# Mutating an antibody Fv against ribosomal protein uS17

The target is bacterial small ribosomal subunit protein uS17.

Target sequence: MKREKVGRVVSDRMAKTIVVEVERRQRHPLYRKFVNKRSKFHAHDEANRAVIGDLVKIEETRPLSRKKHWKLVEILKQAEA

Starting Fv, numbered sequentially along each chain: VH: QVQLKQSGAELMKPGASVKISCKATGYTFTSYHIEWVKQRPGHGLEWIGEISPLIGYVNYNEKFKGKATLTADTSSNTAYMQLSSLTSEDSAVYYCARLRPDVLRGRGSGDFAFWGQGTSVTVSS VL: DIQLTQSPASLSASVGETVTITCRASGNIGNELAWYQQKQGKSPQLLVYNANNLADGVPSRFSGSGSGTQYSLKINSLQPEDFGNYYCQHWNNELDTFGGGTKLELK

The predicted pose of the binder on its target:
């Protein structure tokens, strides 16, 4: 039931909220190529752990606000300068 | 010390395009977004958008989509804003800005602690 | 989207007076509010962040306050260098919004 996604943090300006951009690769049934789709997800980050550029795993949760339906589970790779 | 140095004033004709630069020094360029702000006399400050130099992510104020194009060059630590199809309403001072450090790793906040000196763009009538 | 309404739009005052500028938000905002000063011909400068914290180097005669939808910037004992324009700002992860500004002029 709980869906997970992996993506990069693209915004961390609000306390306890990050925006994660997830790229999905879809095969077009009529073309011999993949089409990339990018979606943004608002995720709860209670401890303010994630920053822009981090590769993170987020998990679906009950709606915490109008747009925030996800939470931070793990930082898979920290952004490096 | 953090510094944002912008390119000089531009006098442009209607319908032309202009590209404004914002060179960053004194910090790791890829660690913070660059914000862009428009100021016309009598209209206060308007946020145009922001770019992450690290990942190339751009977030535009909907009002400026199609008008402004934000890019960044990490080899020269410079952010750019191109304005297209110039009209008299585009005559303004344009600022680049950077956020104040506020999170555990000092990445940023939402307030603009550092500002460029501004670039005046004048579109002739 | 949150809209910010500043008042007054302009204000005349004498050196030594105390003035208050307000910023009203169209919905509840938390600490995501800042105040800026802009002197003529110069870039804006951050005065107050997170509603009530003074930025480094800002004189203690400046103070920010408020919560919910009502926020204020107070300037005690005005000095000649305080005249200029003042803006409030709110942000979220999608958009930055500025108030319309308040022009503070010498009476």
């Amino acid at each position: 039931m709980k869906r997970e996604k992996v993506g990069r943090v693209v915004s961390d300006r609000m306390a306890k909220t990050i925006v994660v951009e997830v790229e999905r690769r879809q095969r077009h049934p009529l073309y011999r190529k993949f089409v990339n789709k990018r979606s943004k997800f608002h995720a709860h980050d209670e401890a303010n752990r994630a920053v822009i550029g981090d590769l993170v795993k987020i998990e679906e949760t009950r709606p915490l606000s109008r747009k925030k339906h996800w939470k931070l589970v793990e930082i898979l790779k920290q952004a490096e300068a | 010390q953090v510094q944002l140095k912008q390119s000089g004033a531009e006098l442009m004709k209607p319908g032309a395009s202009v590209k404004i630069s914002c060179k960053a020094t004194g910090y790791t360029f890829t660690s913070y977004h660059i914000e862009w702000v428009k100021q016309r006399p009598g209209h206060g400050l308007e946020w145009i958008g922001e770019i992450s130099p690290l990942i190339g992510y751009v977030n535009y104020n909907e009002k400026f989509k199609g008008k402004a194009t934000l890019t960044a060059d990490t080899s020269s630590n410079t952010a750019y804003m191109q304005l297209s199809s110039l009209t008299s309403e585009d005559s303004a001072v344009y600022y680049c800005a950077r956020l104040r450090p506020d999170v555990l790793r000092g990445r940023g906040s939402g307030d603009f602690a550092f500002w460029g000196q501004g670039t005046s763009v004048t579109v002739s009538s | 989207d949150i809209q910010l309404t500043q008042s007054p739009a302009s204000l005349s005052a004498s050196v030594g007076e105390t003035v208050t500028i307000t910023c009203r938000a169209s919905g509840n905002i938390g600490n995501e509010l800042a105040w800026y000063q802009q002197k003529q011909g110069k870039s804006p400068q951050l005065l107050v962040y997170n509603a009530n914290n003074l930025a480094d180097g800002v004189p203690s005669r400046f103070s920010g306050s408020g919560s919910g939808t009502q926020y204020s910037l107070k300037i005690n004992s005005l000095q000649p260098e305080d005249f200029g324009n003042y803006y409030c700002q709110h942000w979220n992860n999608e958009l930055d919004t500025f108030g319309g500004g308040t022009k503070l002029e010498l009476k």

The structures and binding effects here may be plausible, but all are computed and none measured.

## Heavy R105W, light E32Y and N93I

Heavy R105 forms a salt bridge with target D54, and light E32 grazes target M14 and A15. Light N93 hydrogen-bonds to target S11 and the backbone of R13, M14 and T17.

Owing to these mutations, the complex is predicted to weaken, so the starting design stays. No reliable pose emerges. Isoleucine cannot make asparagine's side-chain hydrogen bonds, which is one possible cause.

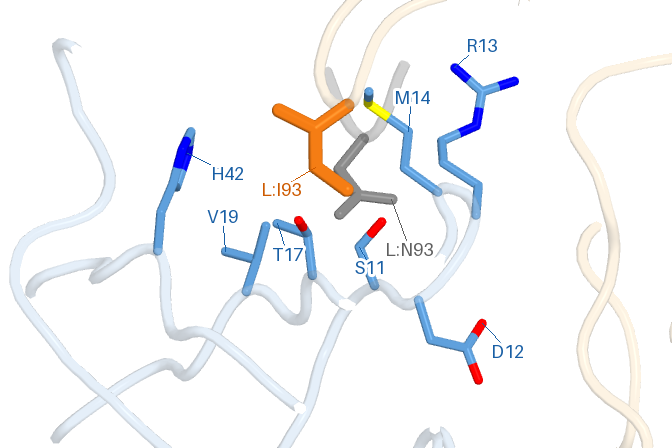
Light N93I near target S11, R13, M14 and T17, with the old side chain gray, the new one orange and target residues blue. Each close-up shows one of several predicted models, with close polar atoms joined by dashes; the text follows the consensus of the predictions, so the two can differ.

## Heavy T30V, R105Q and G110F

Heavy T30 brushes target A81, heavy R105 pairs with target D54, and the heavy G110 backbone hydrogen-bonds to target R13.

For this variant, predicted affinity falls relative to the working design. Its placement is uncertain, but the lost charge or bulk replacing glycine could be responsible.

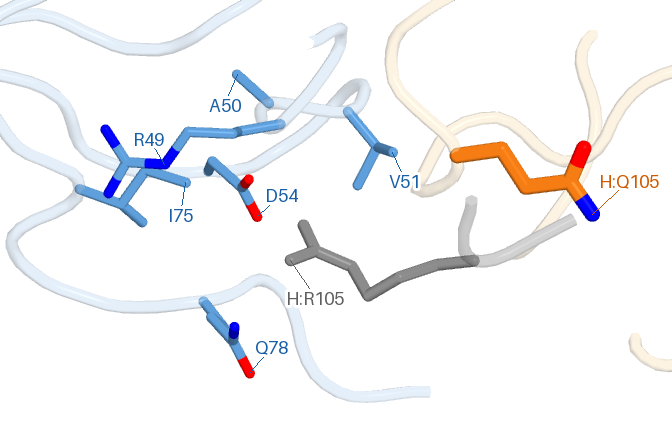
Heavy R105Q laid onto the earlier pose, near target V51, D54 and Q78.

## Light E32Y and N92D

Light E32 skims target M14 and A15, while light N92 rests against M14.

The pair seems to help predicted binding, and this becomes the working design. Both new residues pack on target M14, and the light D92 backbone hydrogen-bonds to target R13, which loses its bond to heavy G110. Light E94 gains a salt bridge with target K40. An aromatic ring suits methionine, though neither mutation is tested alone.

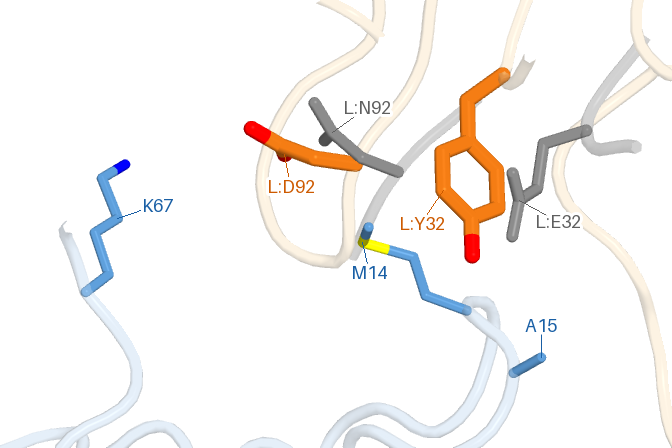
Light N92D and E32Y beside target M14, A15 and K67.

## Heavy G110R and light L95F

Heavy G110 and light L95 both lie at the fringe of target R13.

Against the target, these mutations make for a much worse predicted binder, with no dependable pose. A new arginine might crowd and repel target R13.

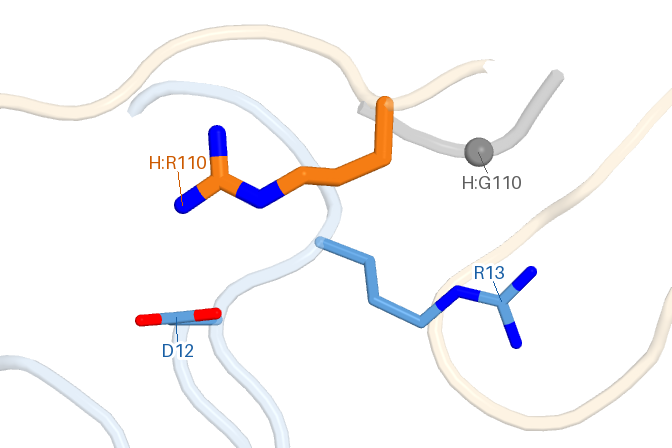
Heavy G110R near target D12 and R13.

## Heavy L54F, I55M and R107T

Heavy L54 contacts target A81, and heavy I55 contacts target V10. Heavy R107 forms a salt bridge with target D12 and also reaches N48 and the A50 backbone.

With these changes, the modelled complex weakens and its geometry is unclear. Threonine lacks arginine's reach and charge, but the other mutations may contribute.

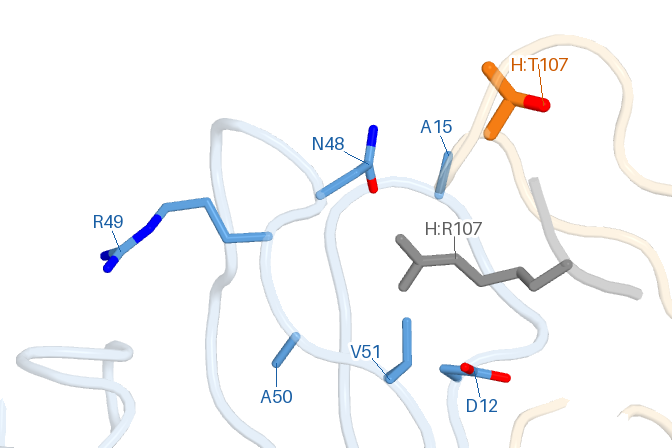
Heavy R107T laid onto the earlier pose, near target D12, N48 and A50.

## Light Y32H and D96L

Light Y32 leans on target M14, and light D96 forms a salt bridge with target R13.

Predicted affinity stays about level, and the working design is kept. Histidine still packs on target M14. Leucine gives up the salt bridge, perhaps offset by new packing of light W91 on target R13 and M14.

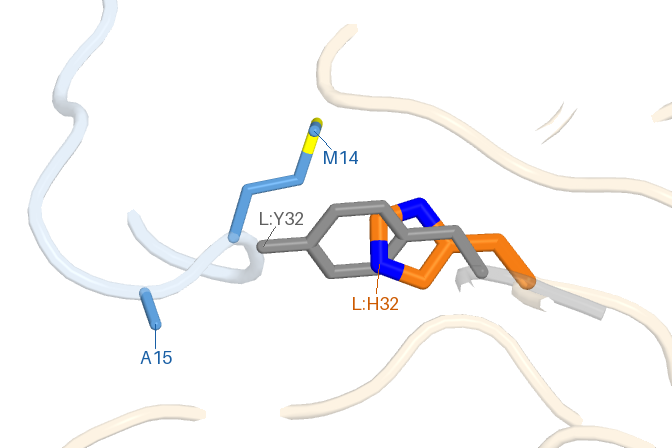
Light Y32H beside target M14 and A15.

## Heavy Y57N, N59G and L99I

Heavy Y57 lies against target V10, E21 and K40, hydrogen-bonding to K40. Heavy N59 grazes that lysine, and heavy L99 packs on target R13.

This set seems to hurt predicted binding. Without a trustworthy pose, the loss of tyrosine's broad contact is only a suspect.

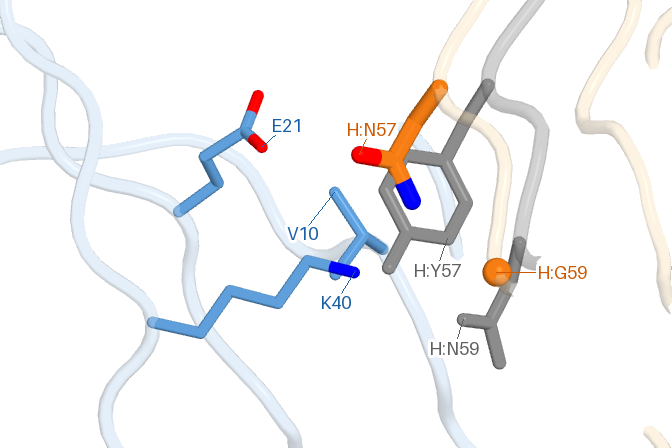
Heavy Y57N and N59G near target V10, E21 and K40.

## Heavy Y57D

Here only the tyrosine spanning target V10, E21 and K40 changes.

The mutation makes for a worse predicted binder. Aspartate still touches target V10 and forms a salt bridge with K40, but sits near the like-charged E21, and light E94 loses its own bridge to target K40. This mixed-charge patch probably prefers a large neutral side chain.

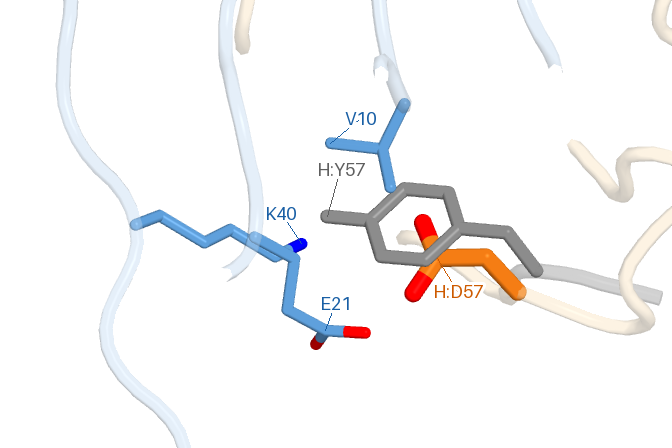
Heavy Y57D among target V10, E21 and K40.

## Light D92R and N93I

Light D92 contacts target R13 and M14, while light N93 holds its hydrogen-bond network along target S11 to T17.

Owing to this pair, the complex is expected to weaken sharply, and no pose is convincing. Both designs containing light N93I fare poorly, suggesting that its polar side chain matters, although positive charge near target R13 could also hurt.

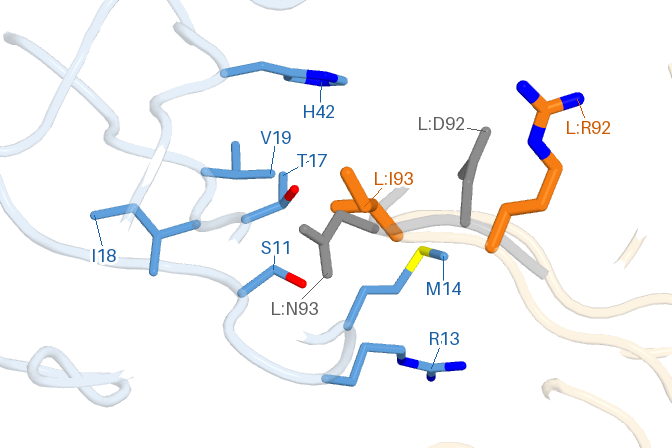
Light N93I and D92R near target S11, R13, M14 and T17.

## Heavy L54N, I55V and Y57S

Heavy L54 touches target A81, heavy I55 touches target V10, and heavy Y57 covers target V10, E21 and K40.

For this variant, computed affinity falls. The pose is unresolved, but smaller side chains would plausibly leave target V10 less covered.

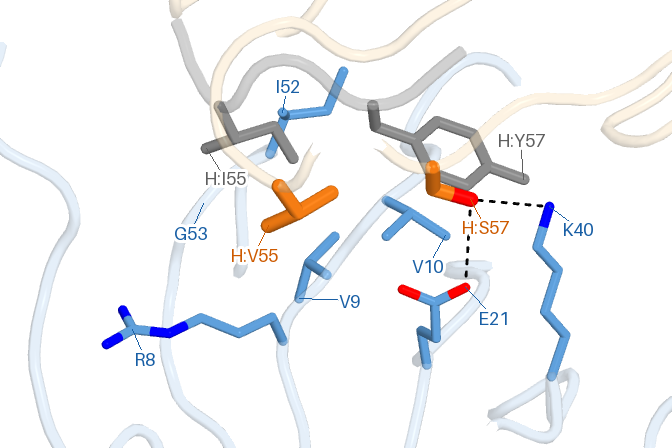
Heavy Y57S and I55V near target V10, E21 and K40.

## Heavy G108S

Heavy G108 makes only glancing contact with target D12 and R13.

The mutation seems to help predicted binding and joins the working design. Serine adds a faint contact with target I52, and light W91 regains packing on target R13, while light N93 loses its bond to target T17. These shifts hardly explain the gain, though serine may steady CDR-H3.

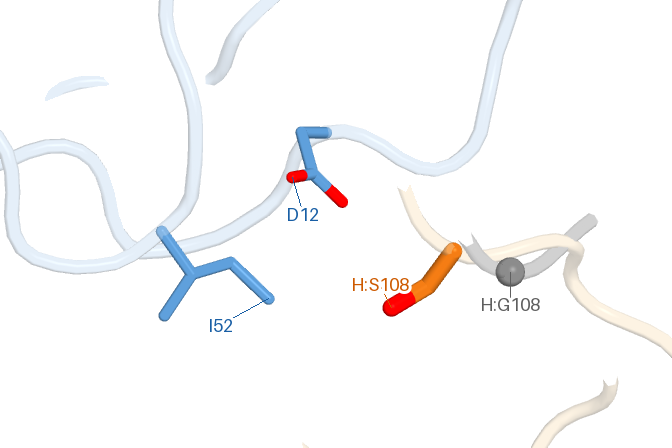
Heavy G108S near target D12 and I52.

## Heavy E35D and Y57F, light Y32Q

Heavy E35 just reaches target R13, and heavy Y57 hydrogen-bonds to target K40. Light Y32 packs on target M14 and now bonds to the A15 backbone.

Together, these make for a far worse predicted binder that cannot be placed reliably. Losing a hydroxyl, a ring and some acidic reach could each contribute.

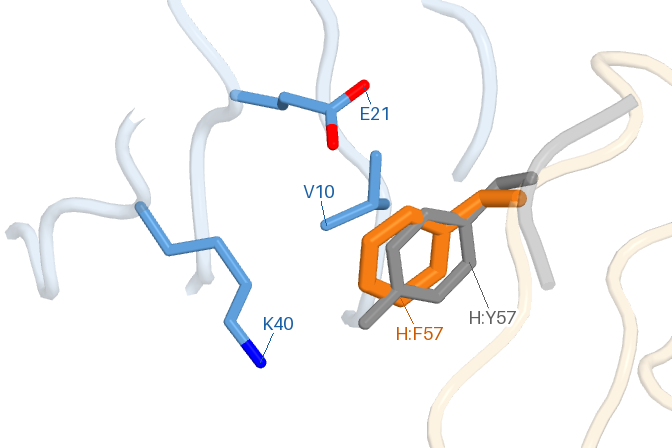
Heavy Y57F near target V10, E21 and K40.

## Heavy S31R and S52I

Heavy S31 has no consistent target contact, and heavy S52 only brushes target I52.

With both mutations, the modelled complex strengthens, giving a new working design. Heavy R31 packs on target A81, and heavy I52 on target V10 and I52. Heavy E35 gains a salt bridge with target R13, and heavy S108 a hydrogen bond to target D12. Filling out the hydrophobic patch is a likely benefit, but the credit cannot be divided.

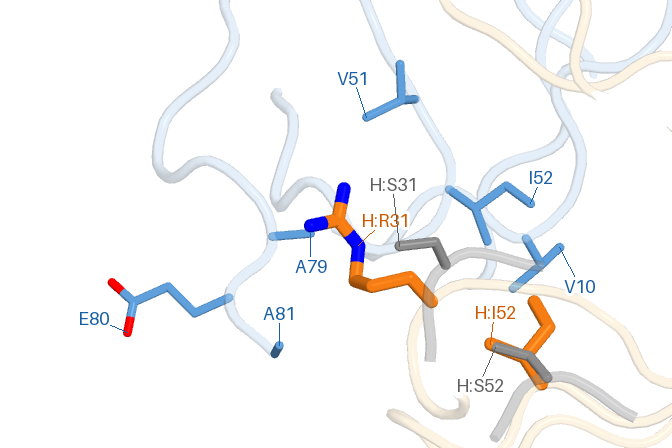
Heavy S31R and S52I near target V10, I52 and A81.

## Heavy S109E

Heavy S109 sits at the edge of target R13.

For this variant, predicted affinity falls. Glutamate forms no salt bridge with target R13, while the bonds from heavy S108 to target D12 and from the light N93 backbone to target R13 disappear. The cost may be indirect and depend on the surrounding loop.

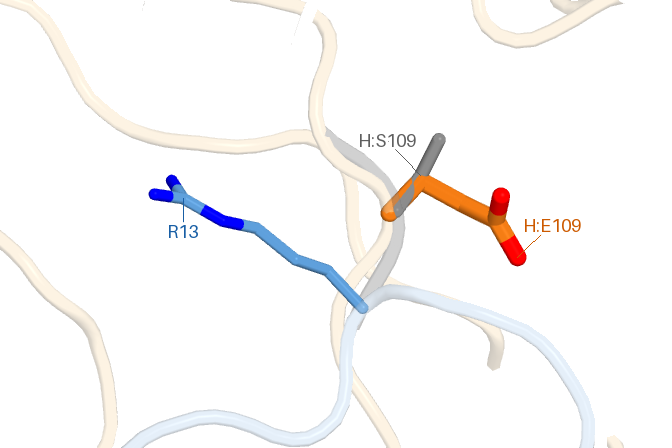
Heavy S109E near target R13.

## Heavy R105L and S109E, light L95F

Heavy R105 now rests on target A15, while heavy S109 and light L95 graze target R13.

The combination seems to matter little for predicted binding and is not kept. Heavy L105 packs on target N48, heavy E109 stays peripheral, and light F95 has no lasting contact. Arginine at heavy 105 appears replaceable here.

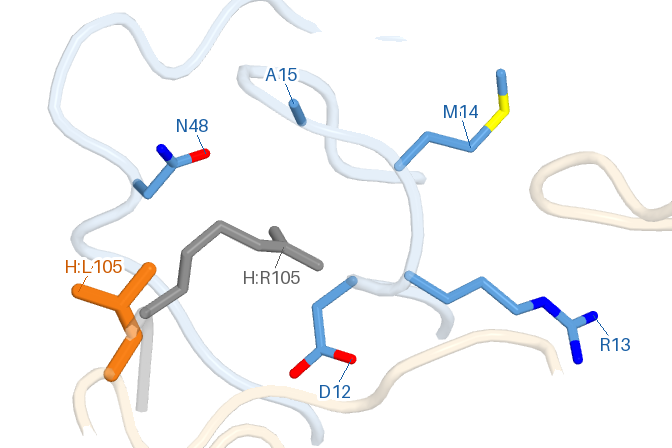
Heavy R105L near target A15 and N48.

## Heavy S109E and D111A, light L95F

Heavy S109 and light L95 again start at the margin of target R13, and heavy D111 has no regular target contact.

Against the target, these make for a better predicted binder, and all are kept. None of the new side chains makes a substantial contact. Heavy T28 gains packing on target A81, heavy I55 on target R8, and heavy R105 bonds to the target R49 backbone, while heavy R107 loses several polar contacts. The cause is unclear, though removing heavy D111 might help CDR-H3 accommodate the nearby glutamate.

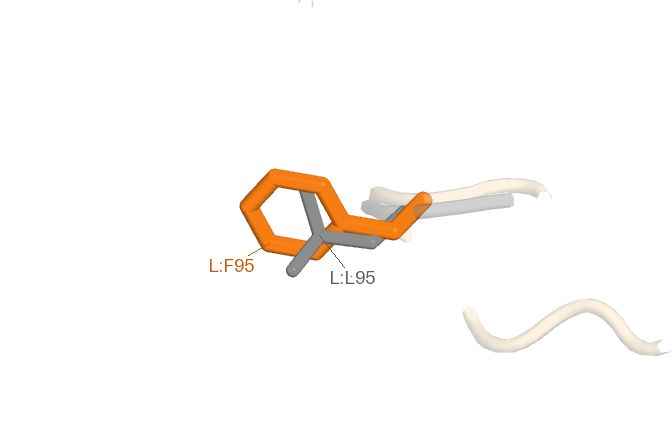
Light L95F, with no target residue close enough to be drawn.

## The resulting Fv

This last design is the best overall, carrying heavy S31R, S52I, G108S, S109E and D111A with light E32Y, N92D and L95F. It is predicted to bind far better than the start, with moderate confidence in the interface.

Final sequence: VH: QVQLKQSGAELMKPGASVKISCKATGYTFTRYHIEWVKQRPGHGLEWIGEIIPLIGYVNYNEKFKGKATLTADTSSNTAYMQLSSLTSEDSAVYYCARLRPDVLRGRSEGAFAFWGQGTSVTVSS VL: DIQLTQSPASLSASVGETVTITCRASGNIGNYLAWYQQKQGKSPQLLVYNANNLADGVPSRFSGSGSGTQYSLKINSLQPEDFGNYYCQHWDNEFDTFGGGTKLELK

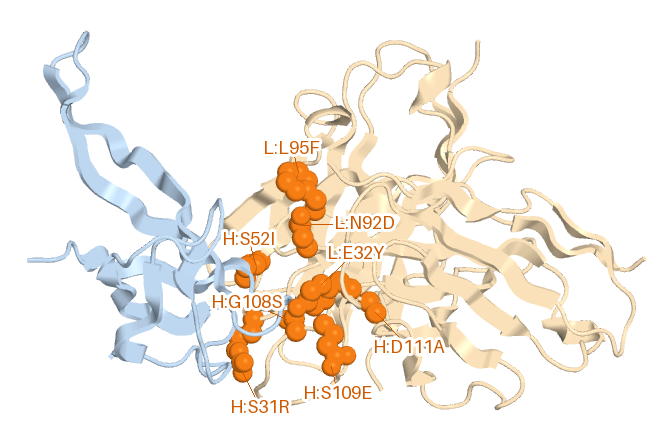
The final complex, with the target pale blue, the binder pale orange and mutated side chains as orange spheres.

## What uS17 wants from a binder

The predictions favor a grip centered on target V10 to A15. Target R13 pairs with acids at heavy 35, heavy 50 and light 96, although the last appears dispensable alongside light Y32H. The neighboring backbone suits asparagine at light 93, target D12 suits a small hydrogen-bond donor at heavy 108, and target M14 suits a ring at light 32.

Target V10 and I52 favor hydrophobic packing, supplied by heavy I52. Tyrosine at heavy 57 spans target V10, E21 and K40, and every design replacing it does worse. Light E94 pairs with target K40, while arginines at heavy 105 and 107 reach target D54 and D12 respectively, with contacts that shift between designs.

The predictions argue against an acid at heavy 57 and against heavy S109E on its own. More tentatively, since these changes only come with others, they disfavor a hydrophobic light 93, a shortened heavy 107, bulk at heavy 110 and added positive charge beside target R13.